Sequence changes in a nanobody modelled against a DUF4314 domain-containing protein

The target was a DUF4314 domain-containing protein, of which the sequence used may represent a single domain.

Target sequence: MKQRIYIAYGSNMSKIQMARRCPDAVLAGTGRIRGYELLFKGSLTGCYATIEKKADAFVPVVFWRISSADERRLDAYEGFPRFYYKKEVEMETDDGTVCGLVYIMREDRRFGIPEDWYYQNMEQEYRKFGFDLSVLRAGLRHSRERMEGTRVRLIAMDDRQAPPRGTEGTVQFVDDAGTIHVQWDTGSSLGLVPGADEWEVIE

Starting nanobody (VHH, 116 residues): EVQLVESGGGLVQAGGSLRLFCAASGFSFSGDDMAWLRQAPGKRREWVALINPEGVPFYADSVKDRFTISRDNAKNTVSLQMNSLKPEDTAIYFCARRNRFIARLWGQGTQVTVSS

The two are predicted to dock like this:
């Protein structure tokens, strides 16, 4: 059976989740991908981890030996090729440079804030593998910063003081709680809560 | 037509227990994340618990070890067992379907009131 090295930087670092998603997978070790930064991006359905090229940055990773059947399961899980695409990258390990398959979100996806449960899951895996949490925190901070100035349109907000559906506004900042502060064109400053409110990027 | 319907809310004294149910109709949620969120008076909606398609649960720190989320894919239901309830658990509780590729779906909510 042909096996491949699969590199995980998100929820698939979890042994419990991988055991169910990819029954043939075997944990092979940890490493880091240099020249990439961790970011959070997505769509109306949610925001998830990705990596994009960045000089002098790195992303810590877990890697797995997977079967061809496991790769097909991962393709479905990642929404390949429309949401995530695949490529081979080099990673540094204690035993030298290893090439492996990585899924990367299409770069034209919008920046966003992951839901608390998703970020908690990544944080737990970072602690479990002894990874530097500053990389995870920087990824979130950079993603928050890059949302500033973005034009948005409200789709849904279940709040008595919500602006009307379709109201446009400009993202001012994202606070430490993950609330997206918007200056709505109507004058409201009511924030967007990821996971509860719905909006779209219009800029 | 797809919808989620919550039930099982009510008034309970502090220290008591309640079990909430959420039933899906018009779709199967076997491939979806299912979540409970809550909204207390004058506050924003907050996440409480989530159970993924693989059956792995996640909990907000405020409810960990007191609440248990579970799913029954054959009955198309998700439930939330709430033990050791506190007055600060008073809220409208919402069931939600989460999927990486499909728009979010919300229930109408069920009221839980915990008296001191």
């Amino acid at each position: 059976m042909k096996q491949r090295i699969y590199i995980a930087y998100g929820s698939n670092m979890s042994k419990i989740q991988m055991a169910r998603r990819c029954p043939d997978a075997v944990l092979a070790g940890t490493g880091r991908i240099r020249g990439y930064e961790l970011l959070f991006k997505g769509s109306l359905t949610g925001c998830y981890a990705t990596i994009e090229k960045k000089a002098d940055a790195f992303v810590p990773v877990v890697f797995w030996r997977i079967s061809s059947a496991d790769e097909r399961r991962l393709d479905a899980y990642e929404g390949f090729p429309r949401f995530y695409y695949k490529k081979e990258v080099e990673m540094e390990t204690d035993d030298g440079t290893v090439c492996g398959l990585v899924y990367i979100m299409r770069e034209d996806r919008r920046f966003g804030i992951p839901e608390d449960w998703y970020y908690q899951n990544m944080e737990q895996e970072y602690r479990k593998f002894g990874f530097d949490l500053s990389v995870l925190r920087a990824g979130l901070r950079h993603s928050r910063e890059r949302m500033e100035g973005t034009r948005v349109r409200l789709i849904a907000m279940d709040d008595r003081q919500a602006p009307p559906r379709g109201t446009e506004g400009t993202v001012q900042f994202v606070d430490d709680a993950g609330t997206i502060h918007v200056q709505w064109d109507t004058g409201s400053s009511l924030g967007l809560v990821p996971g509860a409110d719905e909006w779209e990027v219009i800029e | 037509e797809v919808q989620l319907v919550e039930s099982g809310g009510g008034l309970v004294q502090a220290g008591g227990s309640l079990r909430l149910f959420c039933a899906a109709s018009g779709f199967s949620f076997s491939g979806d994340d299912m979540a409970w969120l809550r909204q207390a008076p004058g506050k924003r909606r907050e996440w409480v618990a989530l159970i993924n398609p693989e059956g792995v649960p996640f909990y907000a720190d405020s409810v960990k070890d007191r609440f248990t989320i579970s799913r029954d894919n054959a009955k198309n239901t998700v439930s939330l067992q709430m033990n050791s309830l506190k007055p600060e658990d008073t809220a409208i509780y919402f069931c939600a379907r989460r999927n990486r590729f499909i728009a979010r779906l919300w229930g109408q909510g069920t009221q839980v009131t915990v008296s001191s």

The site included helical stretches around target Arg20, Tyr77 and Trp117, together with loops bearing Thr45, Glu115, Asp158 and Asp197. Numbering is sequential along each chain and follows no antibody scheme. All structures and effects described here were computed, and none was confirmed by experiment.

In the starting model, binder framework residues Arg44 and Arg45 paired with target aspartates, while Trp47, Leu50 and Phe58 lay against target Trp117. Binder Glu54 in CDR2 paired with target Arg21. In CDR3, Arg98 and Arg104 met target Glu115, Arg100 met Glu78, and Phe101 rested on Gly79 and Phe83. Each design was made from, and compared with, the best sequence up to that point, termed the parent sequence. All changes were in the binder.

The first design changed asparagine 52 to threonine and proline 53 to phenylalanine in CDR2, and predicted binding was greatly improved. Thr52, like the asparagine, made only glancing contacts. Pro53 had no consistent partner, whereas Phe53 brushed target Arg20, Arg21 and Tyr77. Binder Val56 also came to rest on target Gln17, and Phe58 gained Gln120 and Gln124. The loop may have settled more closely against the helices, although neither change could be credited separately. Both were carried forward.

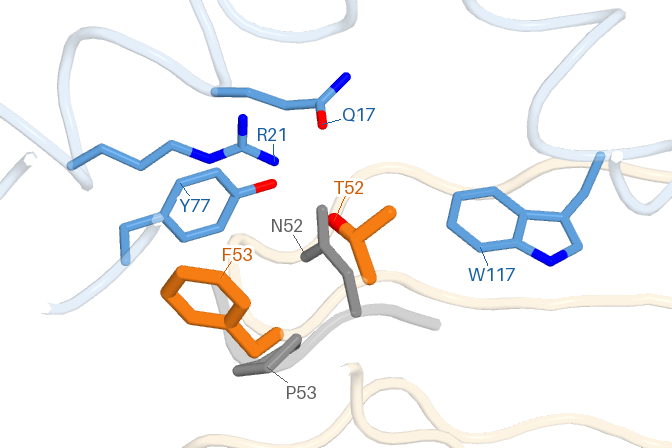
Asparagine 52 to threonine and proline 53 to phenylalanine near target Gln17, Arg21, Tyr77 and Trp117, with old side chains in gray, new ones in orange and target residues in blue. These views use one predicted model apiece and draw its polar contacts as dashes; the description keeps to bonds found in a majority of the models.

Changing phenylalanine 58 to tyrosine in CDR2 was predicted to be highly deleterious. Phe58 had lain against target Trp117, Gln120, Asn121 and Gln124. Tyr58 kept Trp117 and formed a hydrogen bond to Asn121, but lost both glutamines. Accommodating the hydroxyl may have shifted the ring, at a cost that the new bond did not repay.

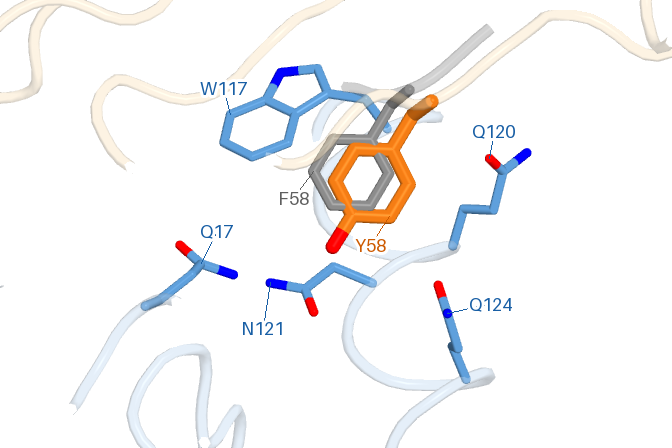
Phenylalanine 58 to tyrosine, with target Trp117, Gln120, Asn121 and Gln124.

In CDR3, asparagine 99 to histidine was predicted to be beneficial. Asn99 had only grazed target Thr45, and His99 grazed Tyr48 as well, while binder Phe101 gained contact with target Glu78. Such light contacts explained little, and the ring may have acted indirectly by positioning the loop. His99 joined the parent sequence.

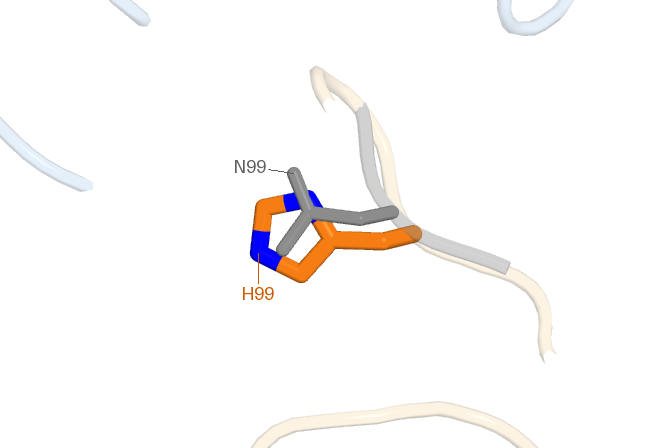
Asparagine 99 to histidine, with no target residue near enough to be drawn.

The next design combined tyrosine 59 to phenylalanine in CDR2 with arginine 100 to tyrosine in CDR3, and was predicted to weaken binding substantially. Position 59 kept its hydrogen bond to target Gln120, which came from the backbone. Arg100 had lain against target Tyr48 and Tyr77, bonded to the Tyr77 backbone and formed a salt bridge with Glu78. Tyr100 touched Tyr48, Glu78 and Phe83 but made neither of those polar interactions. Their loss was the likelier cause, though the changes were not separated.

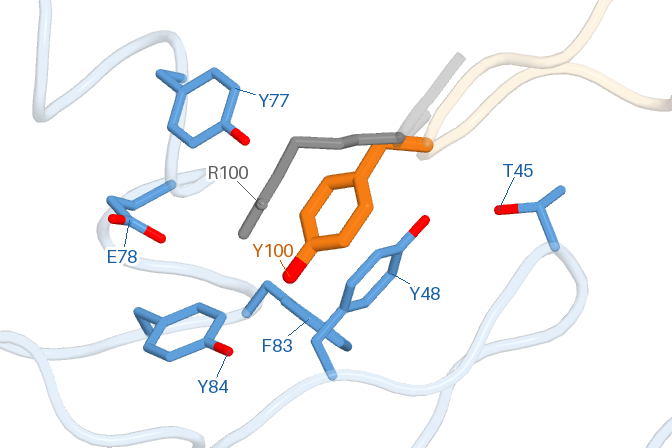
Arginine 100 to tyrosine, with target Tyr48, Tyr77, Glu78 and Phe83.

Predicted binding was sharply reduced when glutamate 54 in CDR2 was changed to lysine. Glu54 had rested on target Gln17 and Arg20 and formed a salt bridge with Arg21. The variant could not be placed reliably on the target, so its contacts were unknown. Charge reversal beside these arginines would be expected to turn attraction into repulsion.

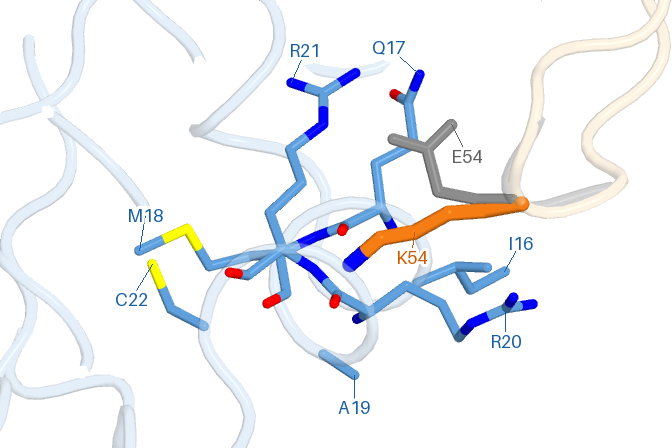
Glutamate 54 to lysine, overlaid on the parent pose near target Gln17, Arg20 and Arg21.

Arginine 98 to tyrosine together with alanine 103 to valine, both in CDR3, was predicted to be very damaging. In the parent, Arg98 formed a salt bridge with target Glu115 and a hydrogen bond to the Thr45 backbone, while Ala103 lay at the edge of Thr45. No dependable binding arrangement emerged for the variant. Tyrosine could not supply the positive charge, but this design alone did not show how much each change contributed.

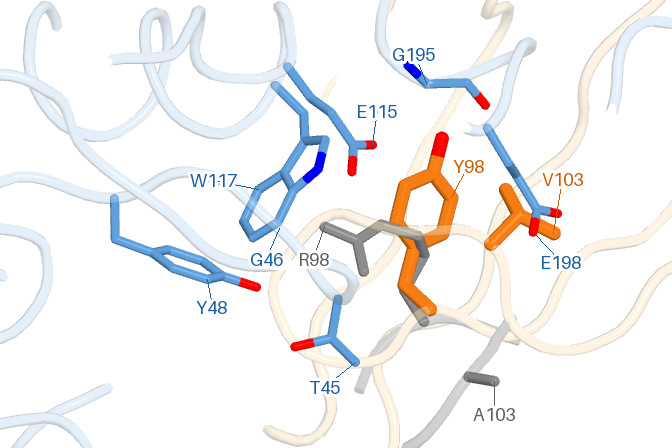
Arginine 98 to tyrosine and alanine 103 to valine, overlaid on the parent pose near target Thr45, Glu115 and Glu198.

A design changing both phenylalanine 58 and phenylalanine 101 to lysine had much reduced predicted binding. Phe58 had covered the patch around target Trp117, and Phe101 in CDR3 had covered Tyr77, Glu78, Gly79 and Phe83. The position of the variant on the target was uncertain. Flexible, charged side chains were probably poor replacements for flat rings on these surfaces, even with Glu78 nearby.

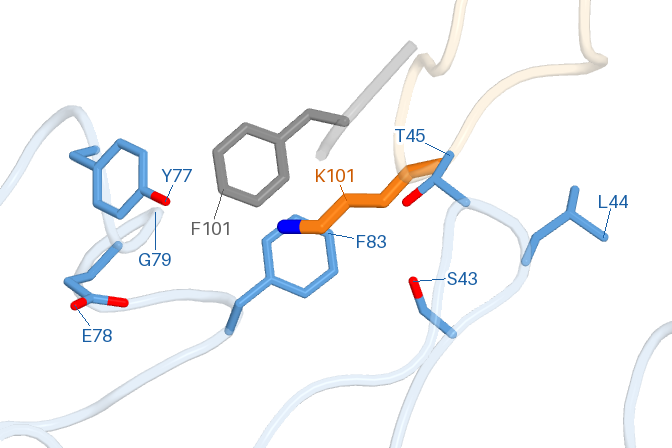
Phenylalanine 101 to lysine, overlaid on the parent pose near target Tyr77, Glu78, Gly79 and Phe83.

Phenylalanine 101 to leucine, paired with isoleucine 102 to leucine, was predicted to be strongly deleterious. Leu101 retained only target Gly79 from the surface that the ring had covered, and position 102 remained in marginal contact with Thr45. Binder Arg100 lost its bond to the Tyr77 backbone and Phe58 lost Gln120 and Gln124, although Arg44, Arg45 and Arg98 gained contacts. Hydrophobicity alone therefore seemed insufficient at position 101, but an effect of Leu102 could not be excluded.

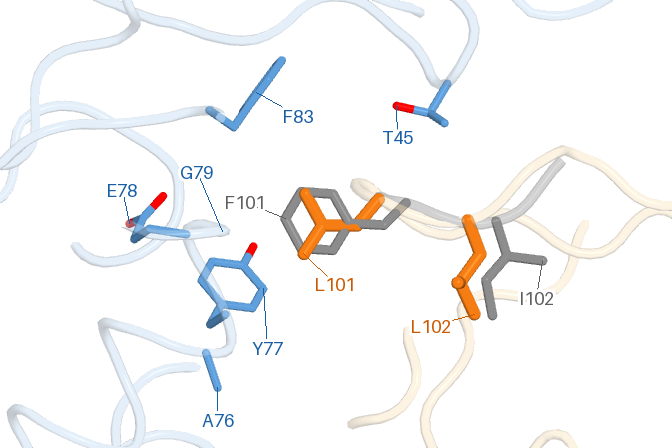
Phenylalanine 101 to leucine and isoleucine 102 to leucine, with target Thr45, Tyr77, Gly79 and Phe83.

Changing arginine 98 to serine and arginine 100 to lysine was predicted to weaken binding greatly. These arginines had linked CDR3 to target Glu115 and Glu78, and the variant gave no trustworthy model of the complex. Serine lacks both reach and charge. Lysine keeps the charge but not the flat guanidinium group, which can donate hydrogen bonds while lying against aromatic rings. Either difference could have mattered.

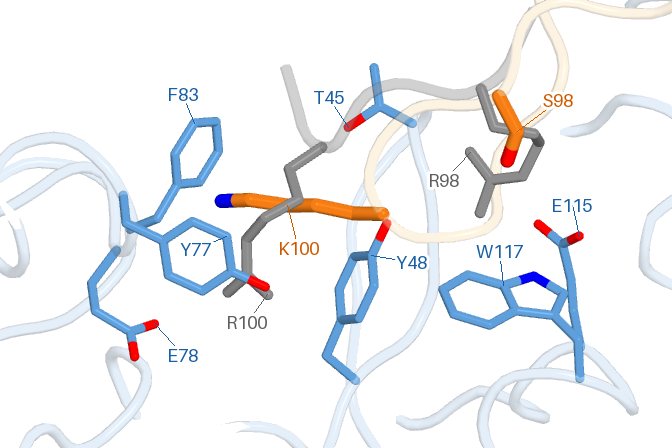
Arginine 98 to serine and arginine 100 to lysine, overlaid on the parent pose near target Tyr48, Tyr77, Glu78 and Glu115.

With phenylalanine 53 changed to leucine, predicted binding was reduced. Leu53 still brushed target Arg20 but no longer reached Arg21 or Tyr77. This suggested that the larger ring contributed at the rim of the interface despite the lightness of its contacts.

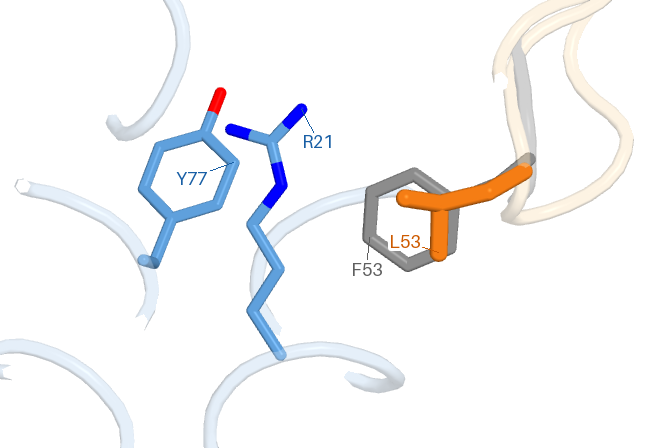
Phenylalanine 53 to leucine, with target Arg21 and Tyr77.

Arginine 98 to phenylalanine, made alone, was predicted to be severely damaging. The modelled placement of the nanobody became unreliable. Phenylalanine could provide neither the salt bridge to target Glu115 nor the side-chain hydrogen bond to the Thr45 backbone. Together with the tyrosine and serine designs, this pointed to a need for a long, positively charged residue here.

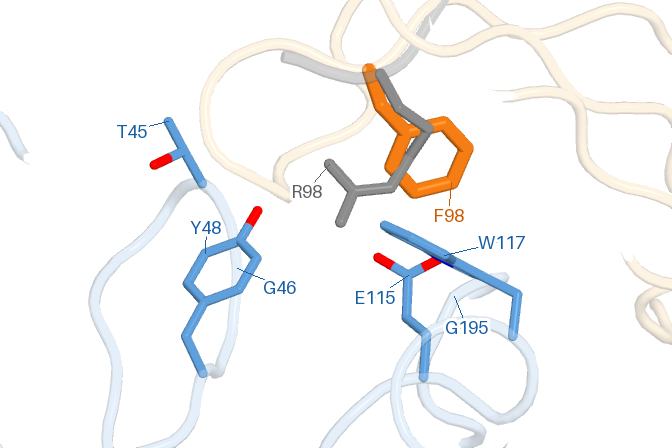
Arginine 98 to phenylalanine, overlaid on the parent pose near target Thr45, Tyr48, Glu115 and Trp117.

Another CDR2 design changed phenylalanine 53 to isoleucine and valine 56 to aspartate, and predicted binding was markedly reduced. Ile53 made no persistent contact with the target. Val56 had rested on target Ile16 and Gln17, whereas Asp56 formed a hydrogen bond to Gln17 and left Ile16. Binder Phe58 also lost Gln124, and Arg44 lost Val193. The new polar bond apparently did not offset the loss of nonpolar contact.

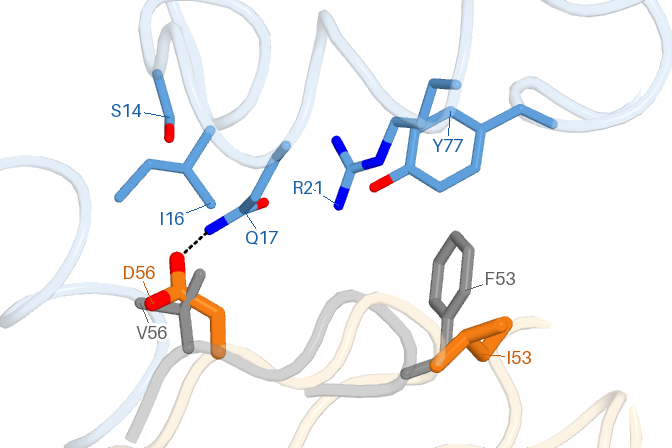
Phenylalanine 53 to isoleucine and valine 56 to aspartate, with target Ile16, Gln17, Arg21 and Tyr77.

On its own, alanine 103 to valine was predicted to be highly deleterious. Both residues merely grazed target Thr45, so the contacts did not explain the effect. Branching next to the backbone may have disturbed the shape of CDR3. The valine could thus also have contributed to the earlier result with Tyr98.

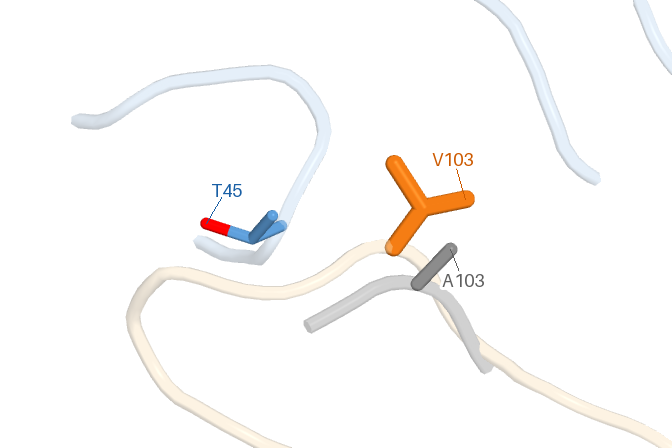
Alanine 103 to valine beside target Thr45.

The combination of phenylalanine 58 to leucine and arginine 100 to phenylalanine was predicted to weaken binding considerably. The variant had no well-defined position on the target. It removed both the ring that lay on target Trp117 and the charge that paired with Glu78, and their separate costs could not be determined.

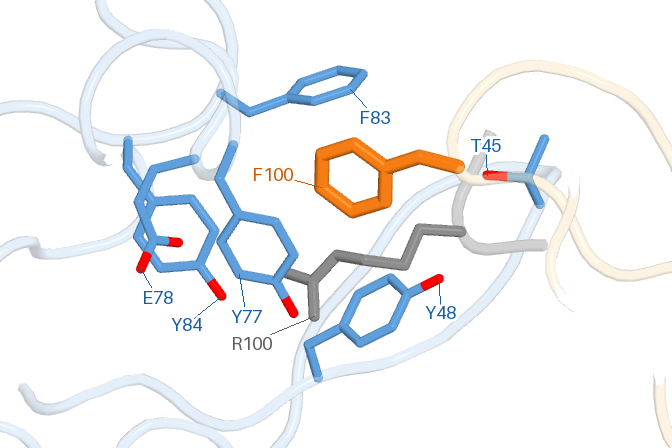
Arginine 100 to phenylalanine, overlaid on the parent pose near target Tyr48, Tyr77, Glu78 and Phe83.

Predicted binding was greatly reduced by phenylalanine 58 to serine with arginine 104 to tyrosine. Ser58 kept only a faint contact with target Asn121. In CDR3, Tyr104 replaced a salt bridge to target Glu115 with a hydrogen bond and also lay against Gly195. Binder Thr52 and Arg44 gained hydrogen bonds, but Trp47 lost target Asp116, Arg45 lost Ala196 and Arg44 lost Val193. Uncovering Trp117 and weakening the charge pairing were both plausible causes.

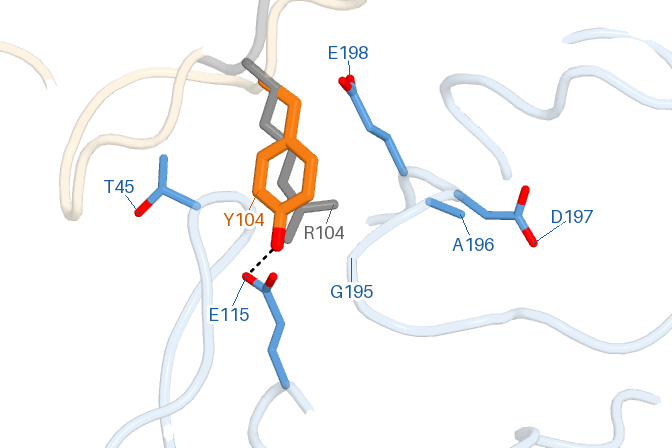
Arginine 104 to tyrosine, with target Glu115, Gly195, Ala196 and Asp197.

Glycine 55 to aspartate in CDR2, combined with alanine 103 to arginine in CDR3, was predicted to be advantageous. Position 55 had no stable contact before or after. Arg103, however, reached target Leu44 and formed a salt bridge with Glu198. Unlike valine, arginine is unbranched near the backbone and long enough to reach this acid. It was the likelier source of the gain, although it was not tested alone, and both changes were kept.

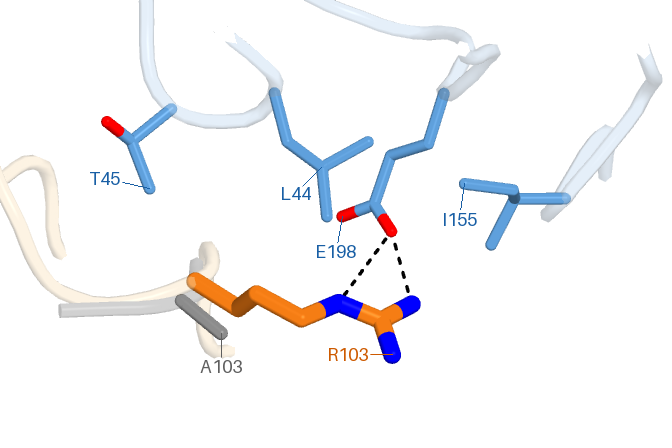
Alanine 103 to arginine, with target Leu44, Thr45, Ile155 and Glu198.

This design was the best overall, carrying Thr52, Phe53, Asp55, His99 and Arg103. Its interface was modelled with confidence, and its predicted binding was greatly improved over the start.

Final nanobody sequence: EVQLVESGGGLVQAGGSLRLFCAASGFSFSGDDMAWLRQAPGKRREWVALITFEDVPFYADSVKDRFTISRDNAKNTVSLQMNSLKPEDTAIYFCARRHRFIRRLWGQGTQVTVSS

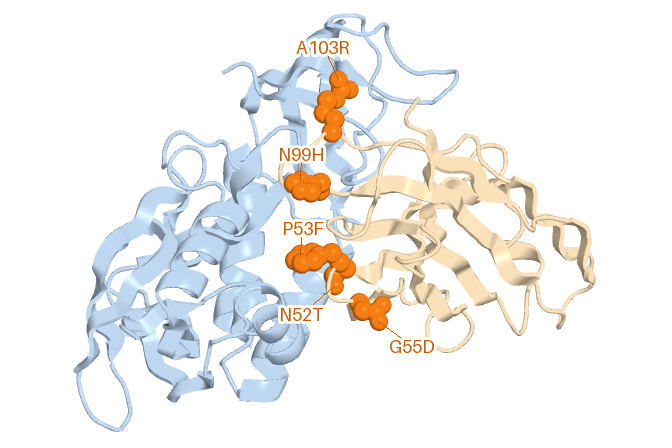
The final complex, with the target in pale blue, the binder in pale orange and side chains differing from the start as orange spheres.

Overall, the predictions favored a binder that met the acidic residues of this target with arginines: Arg98 for Glu115, Arg100 for Glu78 and Arg103 for Glu198, with Arg104 retained. Framework Arg44 and Arg45 paired with target Asp159, Asp197 and Asp158 but were never varied. The basic patch at target Arg20 and Arg21 instead favored an acid at binder position 54. Phenylalanine was preferred at 58, over target Trp117, and at 53 on the rim, and appeared to suit 101, over Gly79 and Phe83. Histidine was favored at 99, and a nonpolar residue at 56 seemed to suit target Ile16. The predictions argued against reversing the charge at 54, removing the CDR3 arginines, replacing the phenylalanines with aliphatic or polar residues, adding a hydroxyl at 58, and placing valine at 103. New hydrogen bonds did not rescue designs that gave up ring packing or a salt bridge.